Substitutions in a minibinder against GDP-mannose pyrophosphatase

The target is GDP-mannose pyrophosphatase from Vibrionaceae.

Target sequence: MNKPKQLFAWKRFSLEEGEHILPNGLVTKHITLEHPGAVLILPVADDGKLVMIRQYRPSIRQWIYEFPAGTLEAHESPRVCAERELAEEAQLRAEEWHAIGESLPAPGFCNETQHLFVARQLHPCSAEMDADEIIEVVHFSVNEVQRMIANDVIQDSKTIVAFCRAQLLGLIT

Starting binder sequence: SRHAELAFAFAGIAEWFGNDMAADNRRKSPAEVEENRKLLKKLFDVIYDRLGKGDDDETKAFRKELAELKEKFLG

Structure prediction before any mutation:
């Protein structure tokens, strides 16, 4: 397959134009935002509560609730990224990890894949956040998170997906 | 329409890159800032060239939005 034409690049993101053979055999050009990938971690404390963050998002000028998440760095596996992001955003490490699959937030134009994890056996650790990240660590029961999702208090899509996936897999009750 | 949905998605991407570059530029030399401005201009040019040409009302609205974003970041 021919190498895509890079139309633009900034940091680890790029716009790539390539020829694609569709399932019906047609050849077409398509522009994709190439994304390095991301992780989301659903941390479960020993008391069964879920560890979330309350984060200020400038783009919507709101504080929202999310599970810890972040973008893969160069040469970083999803699992290593998940451990790093959990440490940076929640100051936790975990002894038990479950990969619970992936999600695609915007497949119509972007190839971002979000790798989802449940983490257990949590312990405090030290890690520094960037000064421009405004984050508070918060804990909610599974029932509280479920109600917050149902009542539109939690609107973050990756958070909702991971919660529902973990619940369907029987990893939280 | 599908074209309009893609066009407005890429306008949002341009805005995101513009904001991220502006934050990054606070810690860059004037030469690096100028190089970043050239990159951002290229992004707007690419989006216009691939998605901004057409006579329909949705594409005309898109071109107006894209021009406003370009003015915001590049003057």
């Amino acid at each position: 397959m021919n190498k895509p034409k890079q139309l633009f690049a900034w940091k680890r993101f790029s716009l790539e134009e390539g020829e694609h053979i569709l399932p019906n055999g047609l050849v077409t050009k398509h522009i994709t935002l190439e994304h390095p990938g991301a992780v989301l971690i659903l941390p479960v404390a020993d008391d069964g509560k879920l560890v979330m963050i309350r984060q200020y998002r400038p783009s919507i000028r709101q504080w929202i609730y999310e599970f810890p998440a972040g973008t893969l760095e160069a040469h970083e596996s999803p699992r290593v990224c998940a451990e790093r992001e959990l440490a940076e955003e929640a100051q936790l490490r975990a002894e038990e990890w479950h990969a619970i699959g992936e999600s695609l937030p915007a497949p119509g134009f972007c190839n971002e894949t979000q790798h989802l994890f449940v983490a257990r056996q949590l312990h405090p650790c030290s890690a520094e956040m960037d000064a421009d990240e405004i984050i508070e660590v918060v804990h909610f029961s599974v029932n509280e998170v479920q109600r917050m999702i149902a009542n539109d208090v939690i609107q973050d899509s990756k958070t909702i997906v991971a919660f529902c996936r973990a619940q369907l897999l029987g990893l939280i009750t | 329409s599908r074209h309009a949905e893609l066009a407005f998605a890429f306008a949002g991407i341009a805005e995101w890159f513009g904001n991220d570059m502006a934050a990054d530029n606070r810690r860059k030399s004037p030469a690096e800032v100028e190089e970043n401005r050239k990159l951002l201009k290229k992004l707007f040019d690419v989006i216009y060239d691939r998605l901004g040409k057409g006579d329909d009302d949705e594409t005309k609205a898109f071109r107006k939005e894209l021009a406003e974003l370009k003015e915001k970041f590049l003057g």

Every statement about binding rests on the score of a predicted interface, so structures and outcomes alike are computed rather than measured.

The first design carries A9L, in the binder's first helix, and is inferior to the starting sequence by the score. A9 rests against target F109, whereas the leucine variant cannot be placed on the target with confidence. There may be too little room beside that ring for a larger side chain. The starting sequence remains the current lead.

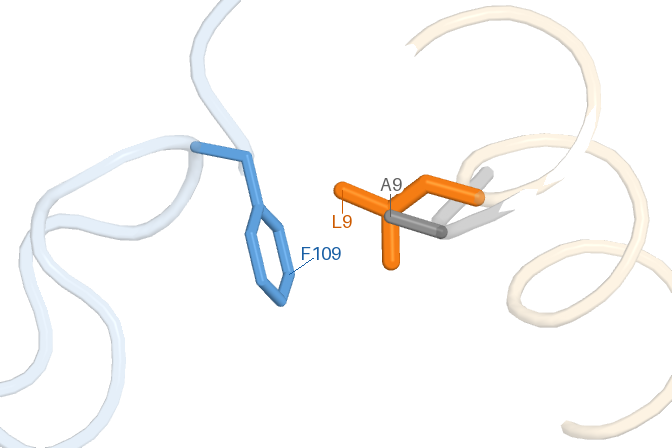
A9L is shown beside target F109, with the old side chain in gray, the new one in orange and the target in blue. These views use one predicted model apiece and draw its polar contacts as dashes; the text counts only contacts that most of the models share.

With D20E, also in the first helix, predicted affinity increases greatly. D20 forms a hydrogen bond to target W10 and a salt bridge with target K11, while E20, with the same charge and an extra methylene, lies against W10. The pose shifts as well: binder I13 gains target L15, and binder W16 gains target L33 and H35, while binder A9 loses target F109 and binder F10 loses target L15 and F109. The benefit may come from this reseating as much as from the glutamate itself. This design becomes the current lead.

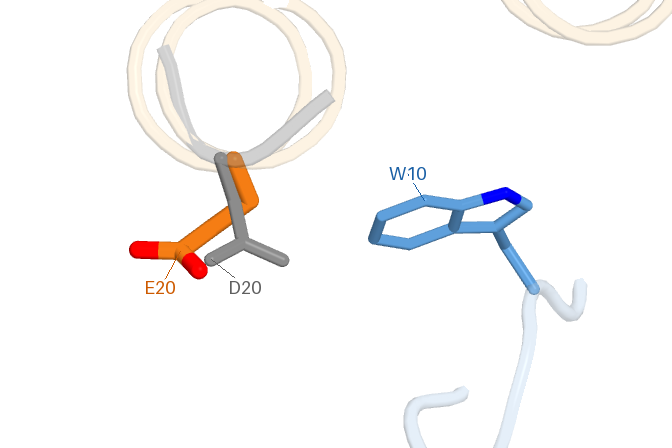
D20E is shown with target W10, the old binder superimposed on the new pose.

The first-helix substitution F17I is predicted to be very harmful. F17 sits among target F8, W10, F13 and L33, a largely aromatic patch on the strands, and isoleucine keeps only F8 and W10. The contacts that binder I13 and W16 acquired with D20E also disappear, although others form elsewhere. A shorter, branched side chain probably cannot span the patch.

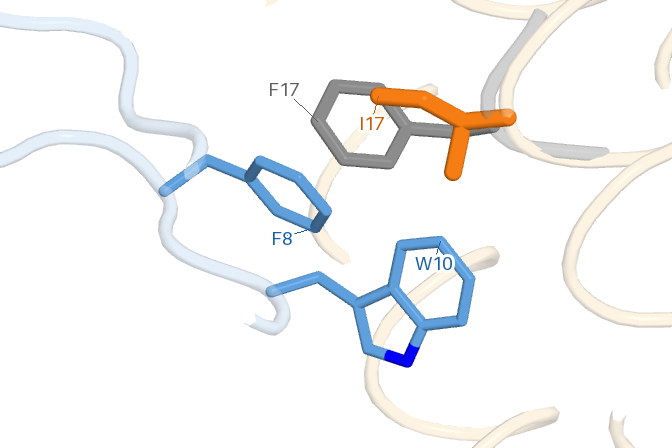
F17I is shown with target F8 and W10, the old binder superimposed on the new pose.

In the second helix, L43F gives a design far inferior to the current lead by the score. Both side chains touch target F8, but binder M21 loses its own contact with that residue, and a salt bridge appears between binder R27 and target D130. The larger ring may disturb packing around F8, though these changes hardly explain so large a loss.

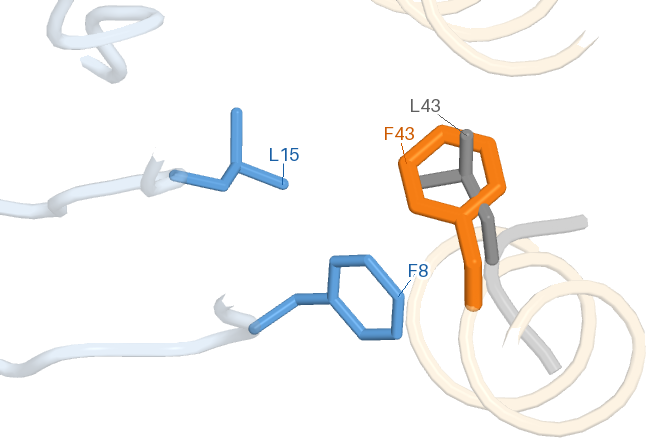
L43F is shown near target F8 and L15.

Predicted affinity decreases sharply with N36A, another second-helix substitution. In the current lead, N36 both hydrogen-bonds to target W10 and lies against it. Alanine has no side-chain amide, and the variant has no reliable pose, suggesting that this polar contact helps to position the binder.

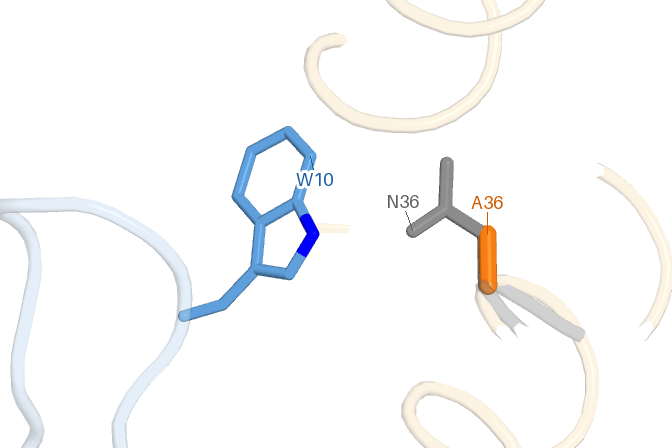
N36A is shown with target W10, the variant superimposed on the earlier design's pose.

H3R, near the start of the first helix, is predicted to be harmless, leaving the score about the same. Neither histidine nor arginine makes a lasting contact with the target, which probably explains why the added length and charge matter little. The substitution is not carried forward.

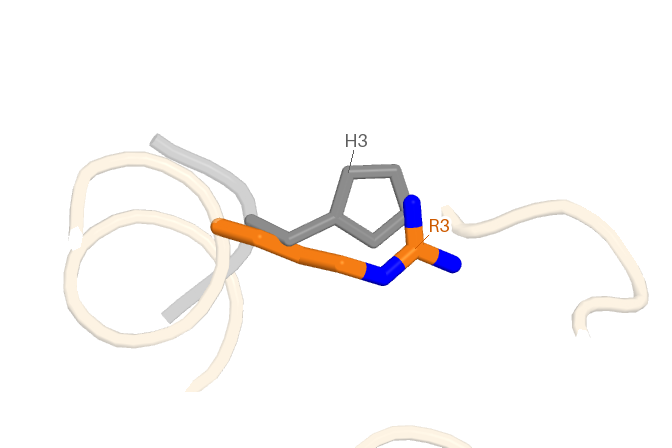
H3R is shown with no target residue near enough to be drawn.

The next design carries F17W and is about level with the current lead by the score. Tryptophan preserves the contacts with target F8, W10, F13 and L33 and extends to S14 and L15. Binder W16 gains target F109, while binder M21 loses target F8. The patch appears to accept a larger aromatic ring without rewarding it, and F17 is retained.

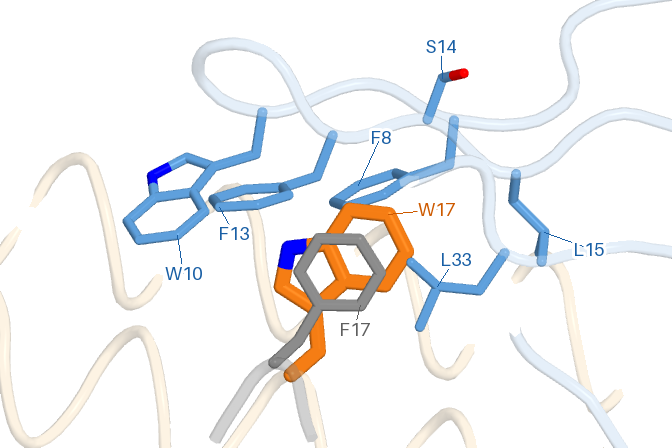
F17W is shown among target F8, W10, F13, S14, L15 and L33.

Placing proline in the first helix, through N19P, is predicted to be severely harmful. N19 touches and hydrogen-bonds to S59 in a target loop, and with proline no dependable pose emerges. Proline removes the side-chain amide and also lacks the backbone NH used in helical hydrogen bonding, so the lost contact, a distorted helix or both could be responsible.

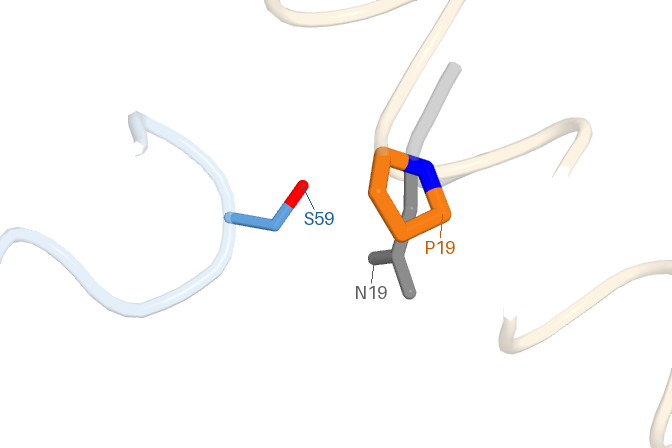
N19P is shown with target S59, the variant superimposed on the earlier design's pose.

With I13M, in the middle of the first helix, predicted affinity decreases. I13 contacts target L15, L33 and F109. Methionine keeps L15 and F109 but exchanges L33 for target I31 and T32, and binder F17 gains target L15. The flexible, unbranched chain may fill this hydrophobic site less snugly than isoleucine despite its longer reach.

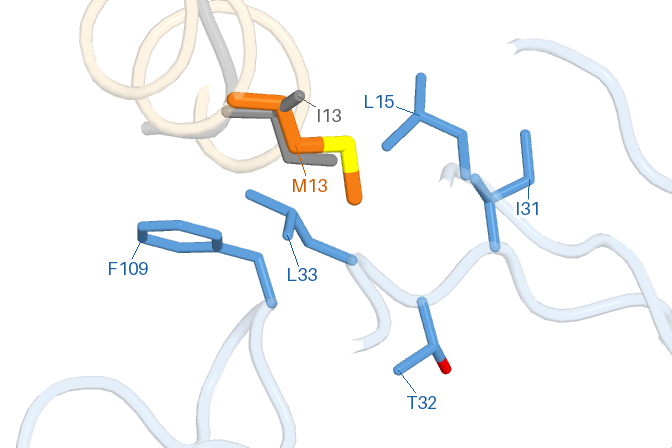
I13M is shown among target L15, I31, T32, L33 and F109.

A22I, later in the same helix, leaves predicted affinity essentially unchanged. Alanine only grazes target S59, whereas isoleucine settles against the adjacent P58. Binder W16 gains target F109 and binder M21 loses target F8, so small gains and losses may cancel. The current lead keeps A22.

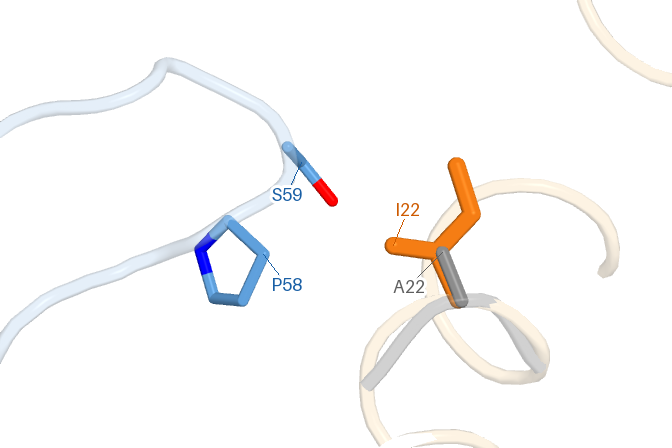
A22I is shown beside target P58 and S59.

The design bearing E20F is far inferior by the score. E20 lies against target W10, but the phenylalanine variant has no well-defined placement. Although aromatic rings often pack well on tryptophan, this position may need a slimmer or more polar side chain, as both acidic residues supported a pose.

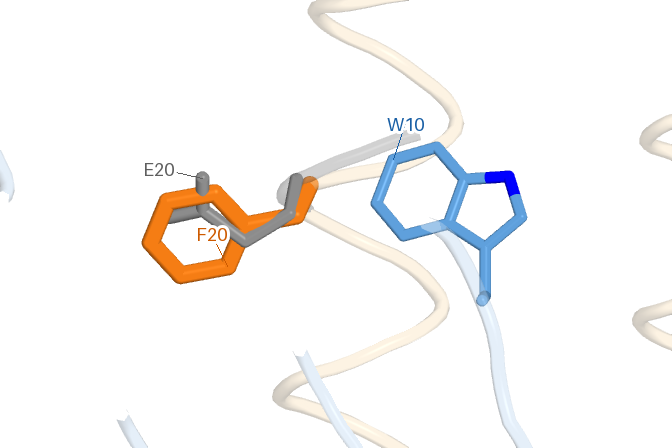
E20F is shown beside target W10.

F17S is predicted to be highly harmful. The phenylalanine that bridges target F8, W10, F13 and L33 gives way to a small hydroxyl-bearing residue, and the binder can no longer be positioned reliably. Serine presumably leaves much of this nonpolar surface uncovered.

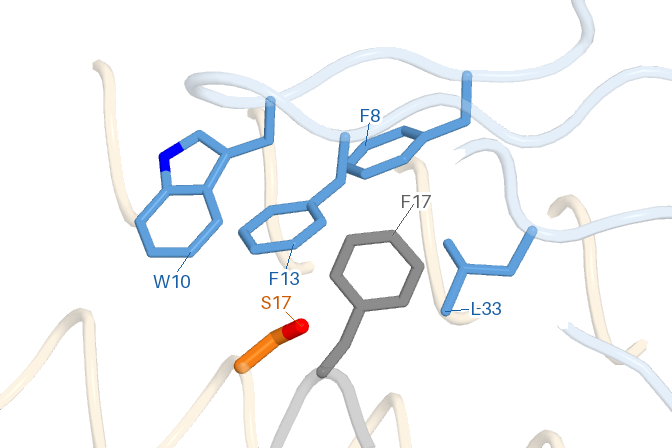
F17S is shown with target F8, W10, F13 and L33.

At the same position, F17N decreases predicted affinity steeply. Asparagine is larger than serine, yet it likewise yields no trustworthy pose. Its amide favors hydrogen-bond partners and is probably a poor replacement for a ring among the target's aromatic and leucine side chains.

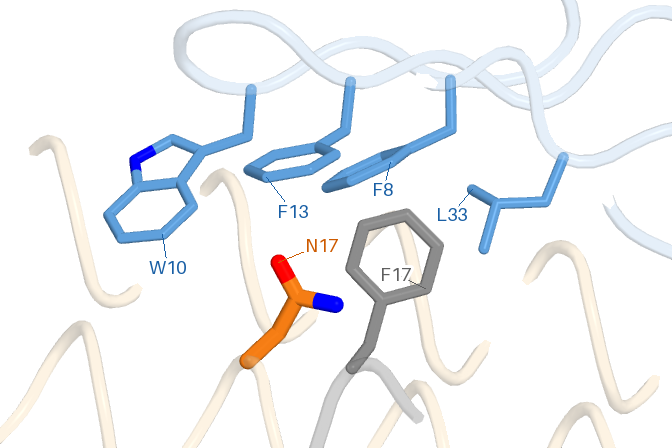
F17N is shown with target F8, W10, F13 and L33.

R26L, at the far end of the first helix, is predicted to be very helpful. Arginine contacts target P58, and leucine keeps that contact while also reaching target I134. In addition, binder A22 now meets target P58 and binder W16 meets target F109. A compact hydrophobic side chain plausibly suits the nonpolar loop residues P58 and I134 better than a long, charged one. This design, with both D20E and R26L, becomes the current lead.

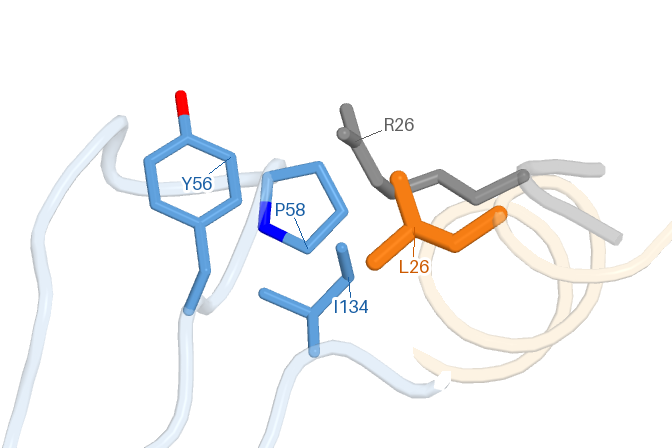
R26L is shown with target Y56, P58 and I134.

On this background, I13L is far inferior by the score. Leucine touches target L15, L33 and F109 just as isoleucine does, and binder F17 gains target L15, so the contacts do not explain the result. Taken with I13M, it suggests that the site prefers the particular shape of isoleucine, which branches next to the backbone.

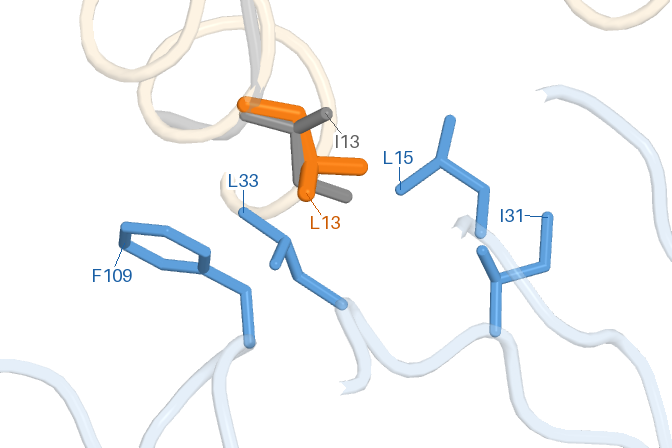
I13L is shown among target L15, I31, L33 and F109.

N36W brings a large decrease in predicted affinity. The asparagine that hydrogen-bonds to and touches target W10 is replaced by a bulky indole, and the binder's placement becomes uncertain. Since alanine also fares badly here, the position seems to depend on a polar group of suitable size and geometry.

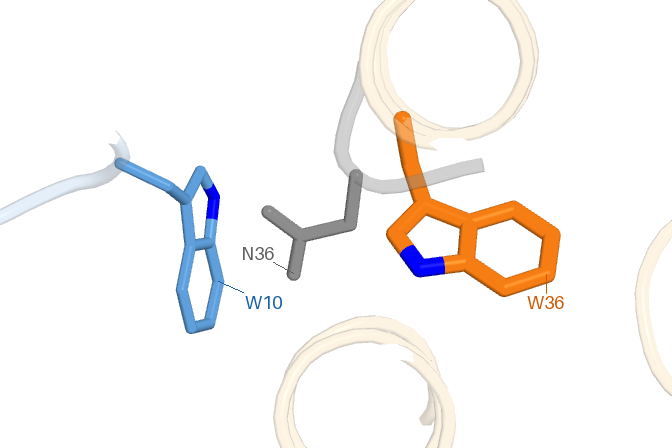
N36W is shown beside target W10.

F17I, now made in the presence of L26, is predicted to be harmful. Isoleucine holds on to target F8 alone, giving up W10, F13 and L33, while binder V46 gains target L7. The penalty is less severe than on the earlier background, possibly because L26 helps to anchor the helix, but the aromatic residue is still preferred.

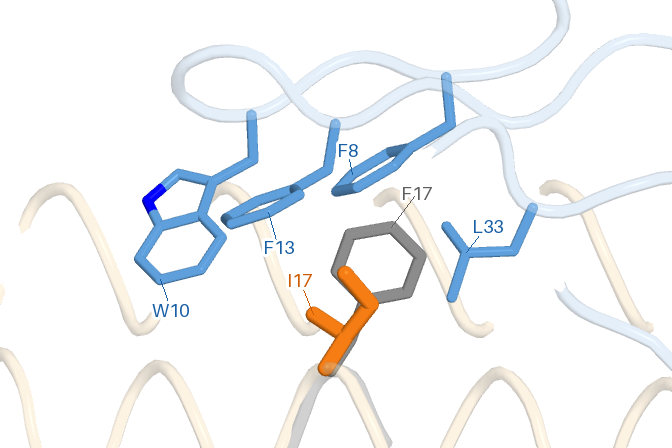
F17I is shown with target F8, W10, F13 and L33.

The first-helix substitution G12V is predicted to be harmless, with no clear change from the current lead. Glycine only brushes target F109, whereas valine rests against it. Binder A9 also gains target I31, and binder F10 gains target L7 and L15. There seems to be room for a side chain here, but the added contacts bring no evident advantage, and G12 stays.

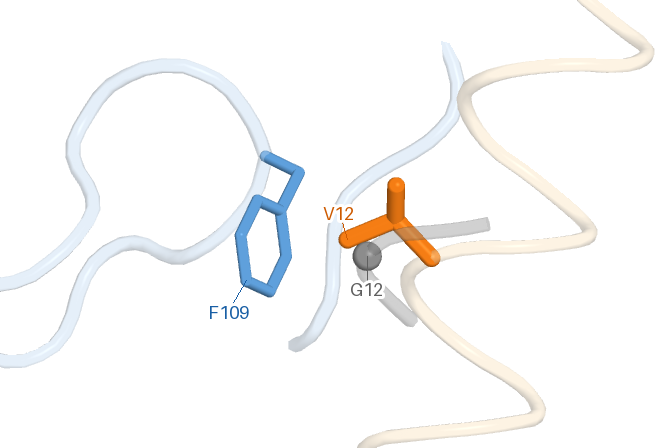
G12V is shown beside target F109.

The best design overall carries D20E and R26L. It is far superior to the starting sequence by the score, and its interface is predicted with confidence.

Final binder sequence: SRHAELAFAFAGIAEWFGNEMAADNLRKSPAEVEENRKLLKKLFDVIYDRLGKGDDDETKAFRKELAELKEKFLG

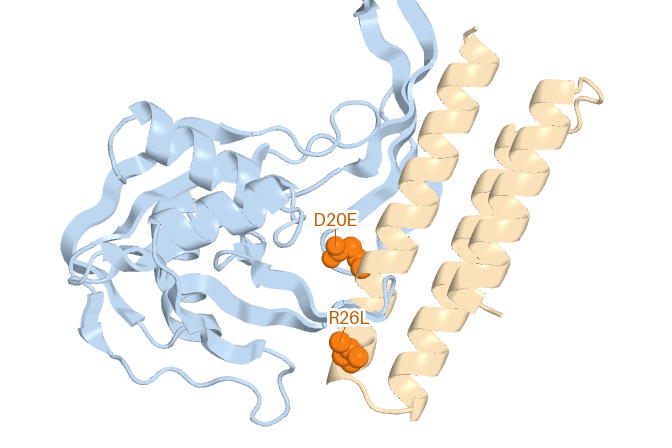
The whole final complex is shown with the target in pale blue, the binder in pale orange and the side chains from D20E and R26L as orange spheres.

For this target, the predictions favor a binder that covers the hydrophobic strand surface with closely fitting side chains. Binder position 17 calls for an aromatic ring spanning target F8, W10, F13 and L33, with phenylalanine and tryptophan about equal. Position 13 does best with isoleucine against target L15, L33 and F109, and position 43 prefers leucine to phenylalanine against target F8. Binder W16 also lies across target F13, L33, H35 and F109, although no substitution tests its importance.

Around that core, the predictions favor glutamate at binder position 20 and a hydrogen-bonding asparagine at position 36, both against target W10. Toward the target's loops, they favor leucine over arginine at position 26, beside target P58 and I134, and asparagine over proline at position 19, beside target S59. The choices to avoid are small, polar or branched aliphatic residues at position 17, leucine or methionine at 13, phenylalanine at 20, alanine or tryptophan at 36 and, at least in the starting pose, leucine at 9. Binder positions 3, 12 and 22 tolerate the substitutions tried, but extra contacts alone do not ensure higher predicted affinity.